# Shaping a nanobody against a bacterial DUF3303 protein

The starting design is a 112-residue nanobody set against a largely helical surface of its target, a bacterial DUF3303 domain-containing protein.

Target sequence: MQFMLTWTLHPETFEEALQYFSQLTPEDDREQLGESVTLVGRWNDLVSRTGVAILESDDVSAVNDFCLKWTNVCDMKITPVMNDEKVRALGKSRS

Starting nanobody: EVQLVESGGGLVQAGGSLRLSCVASGINVEDQTLAWYRQPPGNERDWVATISKVLIFEADSVKGRFTVSRDNAKNTLYLQMNSLEPEDTATYYCWDHTGKIWGQGTLVTVSS

Here is the predicted structure of the unmutated complex.
Amino acid sequence: MQFMLTWTLHPETFEEALQYFSQLTPEDDREQLGESVTLVGRWNDLVSRTGVAILESDDVSAVNDFCLKWTNVCDMKITPVMNDEKVRALGKSRS
Amino acid sequence: EVQLVESGGGLVQAGGSLRLSCVASGINVEDQTLAWYRQPPGNERDWVATISKVLIFEADSVKGRFTVSRDNAKNTLYLQMNSLEPEDTATYYCWDHTGKIWGQGTLVTVSS
């Protein structure tokens, strides 16, 4: 199941959050996400202090638990999403 | 020169508690991203917990049982380990992500 994660970083902690993130590797990402959550892709708009990621997991509690670690430095939203294959299959089934 | 020195390891009974210390020199722990890792006998080094100025993360396997913290006045990183189990047996290392420096490790043995 895929989730779209969007966030806005708090201005007061932006530099600290950026420095923290800049020190991490992809291995650190995997460790912090845990075994049940996979990062599909992540993009940041540093000028507006926003970003988006696609996570894959069958465990909504694990996705939320990961996101809650960040709430002191950003406001986050988690939205269930469908890839093109699933959207197209759903569309065909409705005709 | 940056140095990290772990201490507080030892033998403890299952269900017990232990606090590890990592004393830093050459850096201020307040300004660094620091972590605990552990290496079980015959296994790879596993991440345990990370602390930065604004963020704290714990591995799922230790969540609710281990707490990472720091004392800026003593320039020391701590790992409080509660409800210890034999599978927590490992050499525990502190790691400075900012400086890319490992400590020497401290051995924790949990007996049943």
């Amino acid at each position: 199941m895929q989730f779209m994660l969007t966030w806005t970083l708090h201005p007061e902690t932006f530099e600290e959050a950026l420095q923290y993130f800049s020190q991490l590797t992809p291995e650190d990402d995997r460790e912090q996400l845990g075994e049940s959550v996979t990062l599909v892709g992540r993009w940041n708009d540093l000028v507006s202090r926003t970003g988006v990621a696609i996570l894959e997991s069958d465990d909504v509690s694990a996705v939320n638990d990961f996101c809650l670690k960040w709430t002191n430095v950003c406001d986050m939203k988690i939205t269930p999403v469908m890839n093109d294959e699933k959207v197209r299959a759903l569309g065909k089934s409705r005709s | 020169e940056v140095q990290l020195v772990e201490s507080g390891g030892g033998l403890v009974q299952a269900g017990g508690s232990l606090r590890l210390s990592c004393v830093a020199s050459g850096i201020n722990v307040e300004d660094q991203t620091l972590a605990w890792y552990r290496q079980p006998p015959g296994n790879e080094r596993d991440w345990v917990a990370t602390i930065s100025k604004v963020l704290i993360f714990e591995a799922d396997s230790v969540k609710g049982r281990f707490t990472v913290s720091r004392d800026n006045a003593k320039n020391t990183l701590y790992l409080q380990m509660n409800s210890l189990e034999p599978e927590d047996t490992a050499t525990y290392y502190c790691w400075d992500h900012t400086g890319k420096i490992w400590g020497q490790g401290t051995l924790v043995t949990v007996s049943s």

Numbering runs sequentially along each chain, without an antibody scheme. Structures and binding effects alike come from computation, so they are plausible estimates rather than measurements.

The binder's CDR2 loop lies across target E16, Y20, K69, W70 and V73, while CDR1 reaches Y20 and Q23, and CDR3 meets Q23 and L24. Framework residues touch target D28, E31, Q32 and D65. Each mutant is compared with the parent sequence, the best design so far.

## Mutant 1

Two binder residues change: L to Y at position 55 and H to N at position 97. L55 packs against target Y20, W70 and V73, and H97 against L24. The pair is predicted to be very harmful and is discarded. No reliable binding pose emerges, and neither mutation can be blamed individually.

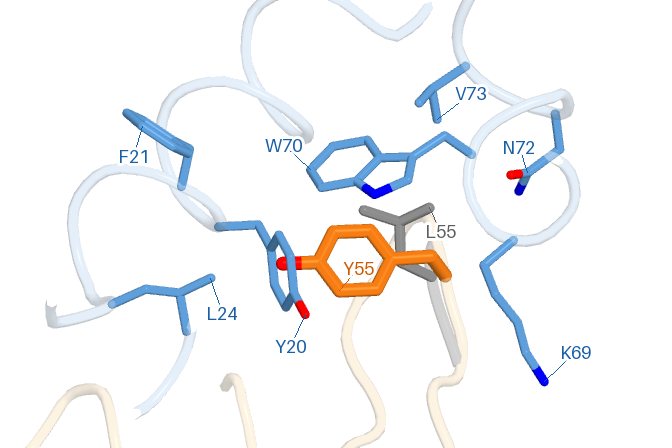
L to Y at position 55, overlaid on the parent's pose near target Y20, W70 and V73, with the old side chain gray, the new one orange and target residues blue. Each close-up shows one of several predicted models, with close polar atoms joined by dashes; the text follows the consensus of the predictions, so the two can differ.

## Mutant 2

H to T at position 97 is now tested alone, replacing the ring that rests on target L24. This is expected to hurt badly, so H97 stays. The complex cannot be modelled with confidence; threonine may be too short to cover the leucine.

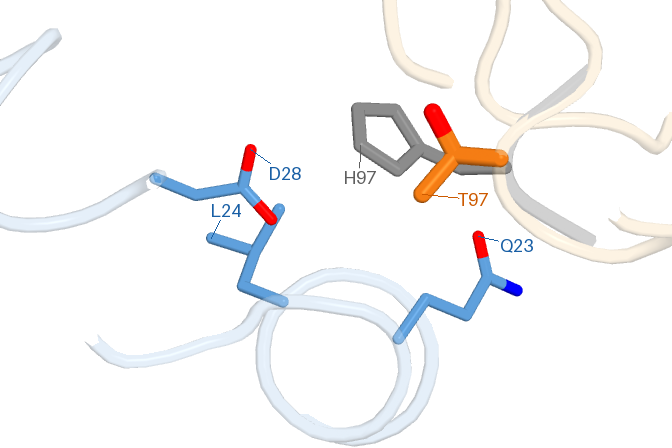
H to T at position 97, overlaid on the parent's pose near target Q23, L24 and D28.

## Mutant 3

This mutant combines T to F at position 50 with E to Y at position 58. Binder T50 grazes target Y20 and Q32, and E58 forms a salt bridge with K69. The predicted effect is strongly negative, and both are dropped. Without a dependable pose, crowding by phenylalanine and loss of the charge pair remain equally possible explanations.

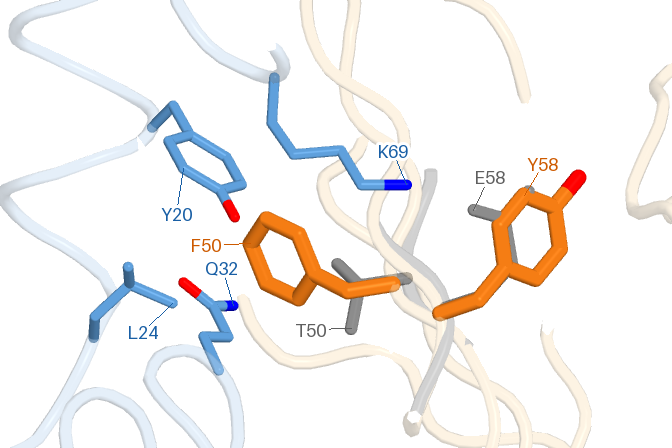
T to F at position 50 and E to Y at position 58, overlaid on the parent's pose near target Y20, Q32 and K69.

## Mutant 4

In CDR1, T to S at position 33 trims a residue that lies against target Y20 and hydrogen-bonds to Q23. The mutant is predicted to bind far more weakly and is rejected. Its placement is uncertain. Serine retains the hydroxyl, which suggests that threonine's methyl group matters for packing or orientation.

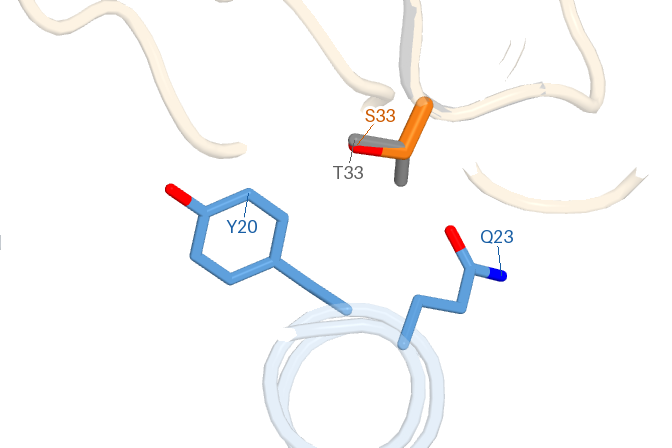
T to S at position 33, overlaid on the parent's pose near target Y20 and Q23.

## Mutant 5

K to L at position 100 alters a CDR3 residue that only brushes target Q23. The change is predicted to be harmless but no improvement, so the parent sequence stands. Leucine finds no consistent partner, as might be expected at the interface's edge.

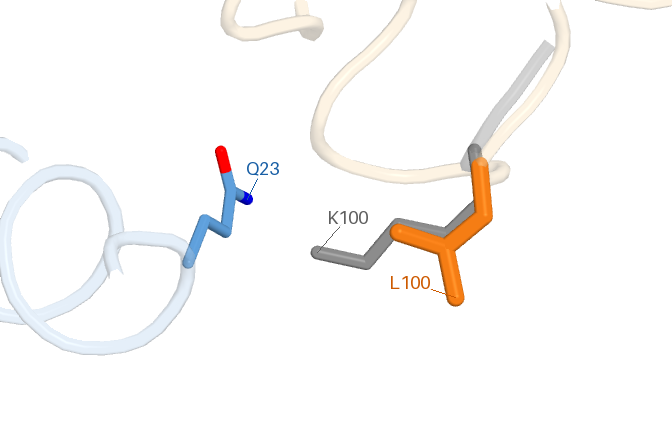
K to L at position 100, beside target Q23.

## Mutant 6

I to L at position 56 moves the branch point of a side chain in slight contact with target K69. It is predicted to be helpful, and this mutant becomes the parent sequence. Leucine touches K69 just as lightly, so the contacts do not explain the gain.

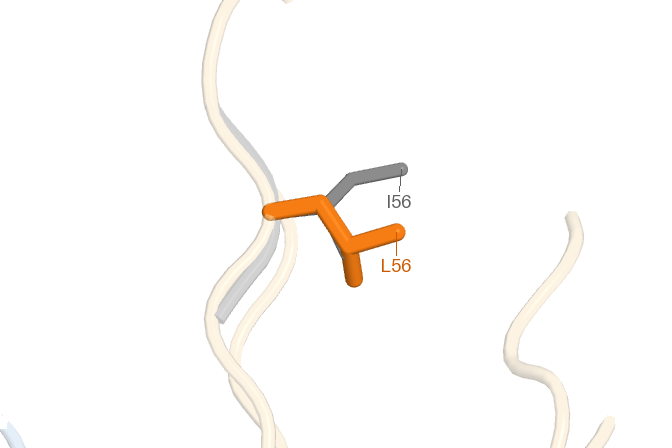
I to L at position 56, with no target residue close enough to draw.

## Mutant 7

S to Y at position 52 enlarges a small residue resting on target Y20. This is expected to hurt and is not kept. The tyrosine reaches both Q19 and Y20, but the binder shifts. Its W47 leaves target E31 and Q32 for K69, and its V54 loses a backbone hydrogen bond to N72. In this parent, those losses apparently outweigh the additions, which include binder K53 against E16 and L55 against T13.

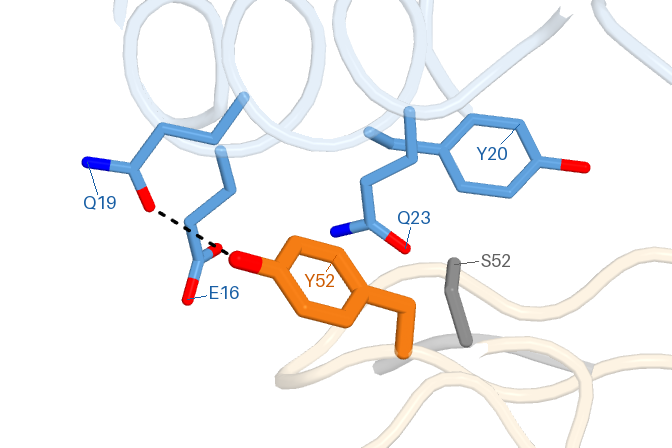
S to Y at position 52, among target E16, Q19, Y20 and Q23.

## Mutant 8

L to S at position 55 shortens the side chain nestled among target Y20, W70 and V73. The predicted effect is severely negative, and leucine remains. No convincing pose is found, probably because a small polar group leaves this hydrophobic patch unfilled.

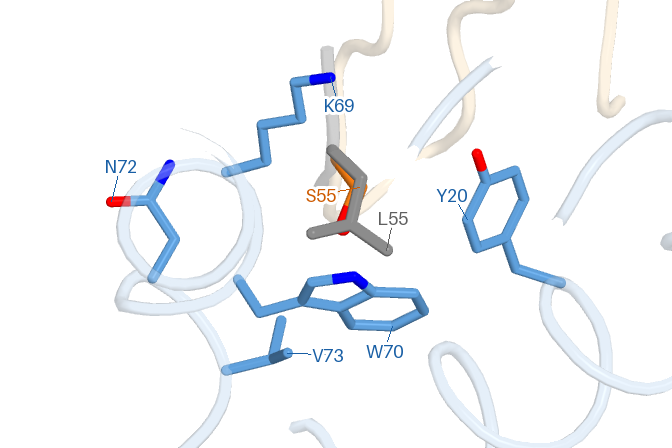
L to S at position 55, near target Y20, W70 and V73.

## Mutant 9

L to Y at position 55 returns on its own, placing a ring where leucine meets target Y20, W70 and V73. Binding is predicted to be much weaker, and the mutant is set aside. Again the pose is unreliable. With serine, this suggests a site selective for size and shape.

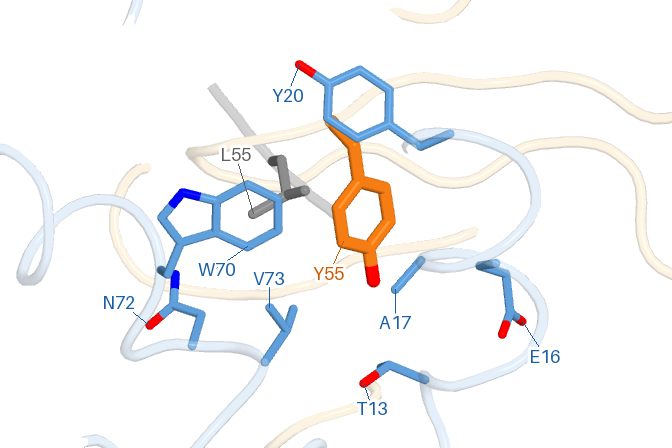
L to Y at position 55, near target A17, Y20, W70 and V73.

## Mutant 10

T to D at position 50 puts a negative charge where threonine skims target Y20 and Q32. It is predicted to be harmful and is not adopted. Aspartate does hydrogen-bond to both residues and lies against Y20, but repulsion from the target's acidic D28 and E31 may cost more than those bonds repay.

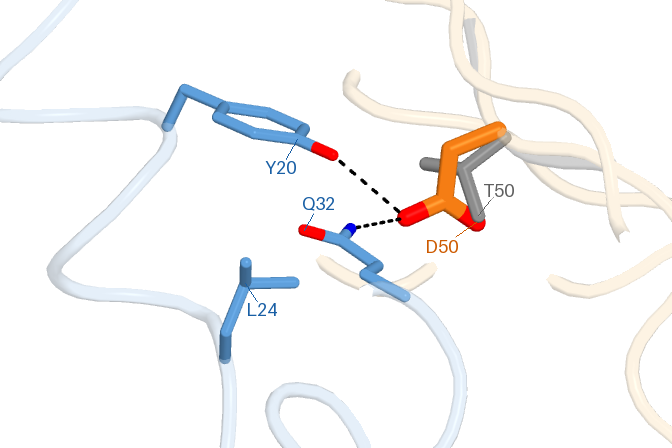
T to D at position 50, near target Y20, L24 and Q32.

## Mutant 11

L to I at position 56 is paired with H to R at position 97. Binder L56 lightly touches target K69, while H97 covers L24. Together they are expected to hurt greatly, leaving the parent sequence unchanged. No trustworthy pose results. Restoring isoleucine undoes an earlier gain, so arginine's own share is unclear.

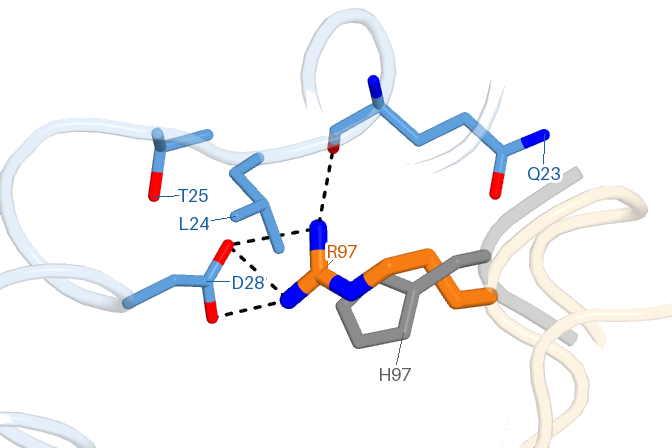
H to R at position 97, near target Q23, L24 and D28.

## Mutant 12

Here T to R at position 50 joins S to Y at position 52. The threonine hardly reaches target Y20 and Q32, and the serine sits against Y20. This mutant is predicted to bind more tightly and becomes the parent sequence.

Binder R50 hydrogen-bonds to target Y20 and Q32 and forms salt bridges with D28 and E31, while Y52 spreads across E16, Q19 and Y20. Binder H97 trades its L24 contact for a hydrogen bond to D28, and some packing on target V73 and Q23 is lost. Since Y52 alone was unfavorable, arginine's charge pairing probably drives the gain, although the mutations may cooperate.

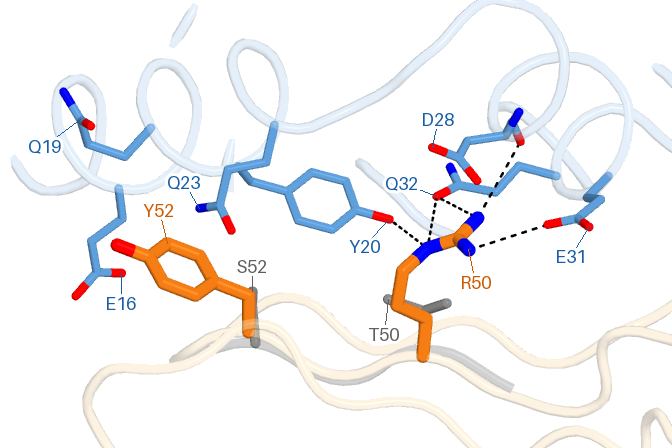
T to R at position 50 and S to Y at position 52, with target E16, Q19, Y20, D28, E31 and Q32.

## Mutant 13

R to F at position 50 accompanies T to S at position 98. Binder R50 bonds to target Y20, D28, E31 and Q32, and T98 hydrogen-bonds to Q23. The combination is predicted to be very harmful and is dropped. Serine keeps the Q23 bond, whereas phenylalanine merely leans on Y20 and D28. Losing arginine's polar network is the likelier cause, though this mutant cannot separate the two.

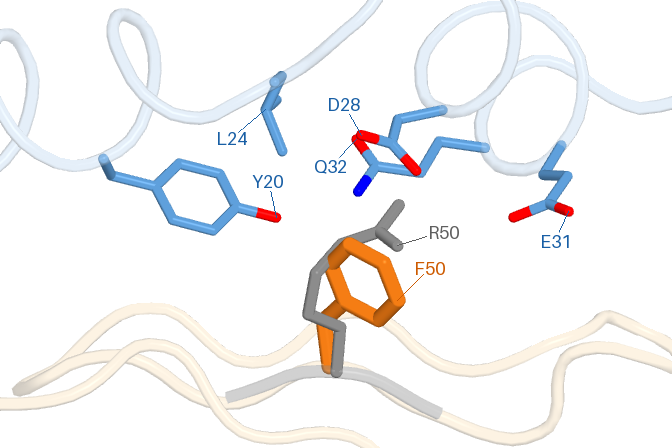
R to F at position 50, near target Y20, D28, E31 and Q32.

## Mutant 14

H to L at position 97 replaces a residue that now lies against target Q23 and hydrogen-bonds to D28. The predicted effect is positive, giving a new parent sequence. Leucine keeps the Q23 contact and gives up the bond. With binder R50 already engaging D28, a nonpolar side chain, longer than the threonine tried earlier, may suit this spot.

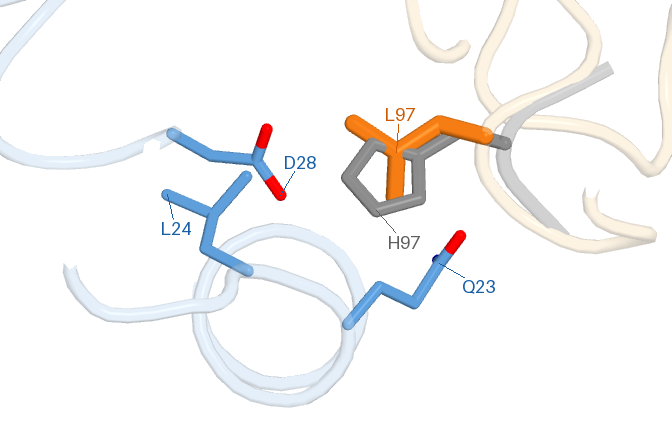
H to L at position 97, near target Q23, L24 and D28.

## Mutant 15

F to Y at position 57 adds a hydroxyl to the ring lying among target Y20, Q32, K69 and W70. This is expected to hurt substantially, so phenylalanine stays. The ring keeps its neighbors, but binder R50 loses its hydrogen bond to Y20, suggesting that the hydroxyl disturbs the adjacent polar network.

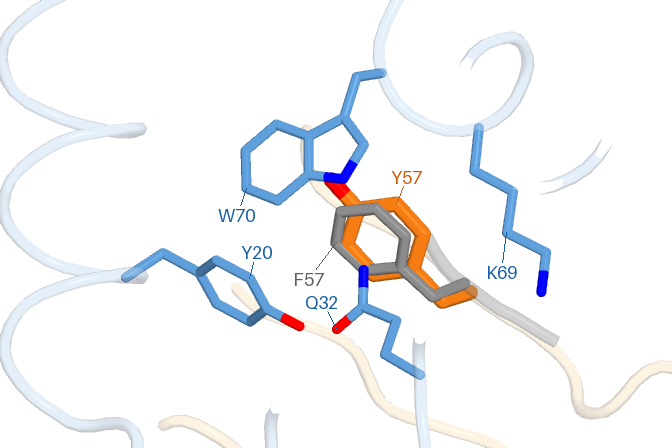
F to Y at position 57, among target Y20, Q32, K69 and W70.

## Mutant 16

R to T at position 50 reverts only the arginine that engages target Y20, D28, E31 and Q32. The mutant is predicted to bind far more weakly and is rejected. Threonine scarcely reaches Y20, binder L55 parts from target W70, and binder F57 from Q32. Arginine thus appears both to pair charges and to help seat CDR2.

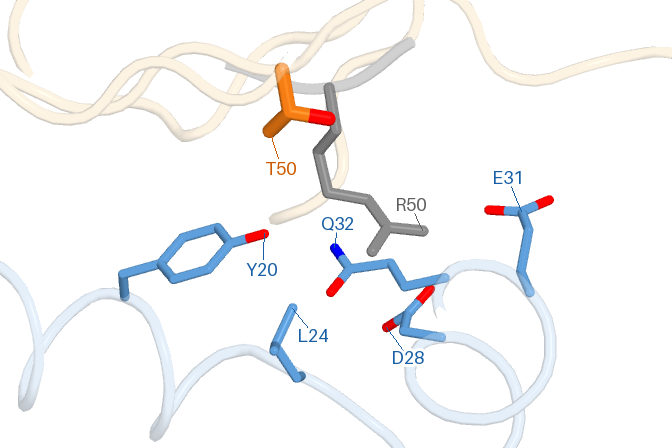
R to T at position 50, near target Y20, D28, E31 and Q32.

## Mutant 17

L to I at position 55 reshapes the side chain contacting target Y20, W70 and V73 without changing its size. The predicted effect is negative, and leucine is retained. Isoleucine meets A17 and Y20 but misses W70 and V73, presumably because it branches closer to the backbone.

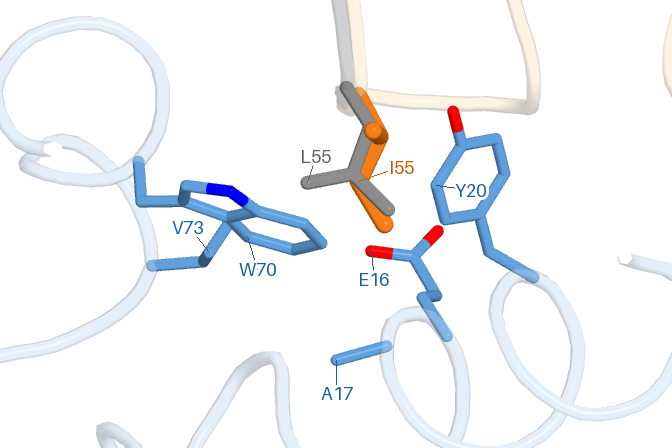
L to I at position 55, near target A17, Y20, W70 and V73.

## The resulting design

Mutant 14 is the best overall, carrying R50, Y52, L56 and L97. It is predicted to bind far more tightly than the starting design, with moderate confidence in the modelled interface.

Final nanobody: EVQLVESGGGLVQAGGSLRLSCVASGINVEDQTLAWYRQPPGNERDWVARIYKVLLFEADSVKGRFTVSRDNAKNTLYLQMNSLEPEDTATYYCWDLTGKIWGQGTLVTVSS

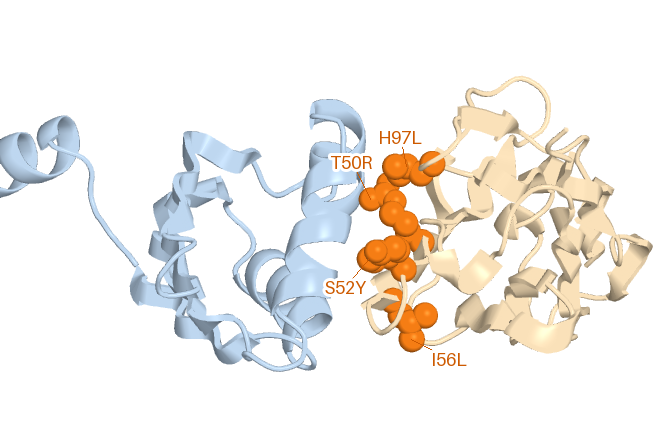
The final complex, with the target pale blue, the binder pale orange and side chains that differ from the start as orange spheres.

## What this target wants

The predictions favor a binder gathered around target Y20. On its hydrophobic side, toward W70 and V73, they favor leucine at binder position 55 and phenylalanine at 57. Toward the target's acidic D28 and E31, they favor a long, positive arginine at 50. Tyrosine at 52 adds coverage in arginine's company, though its own benefit is unproven. Near target Q23, the preferred binder residues are threonine at 33 and leucine at 97, with T98 supplying a hydrogen bond. Leucine at 56 is favored for unclear reasons.

The predictions argue against acidic, short or aromatic residues in place of R50, a hydroxyl on the ring at 57, serine at 33, and changes of size or branching at 55.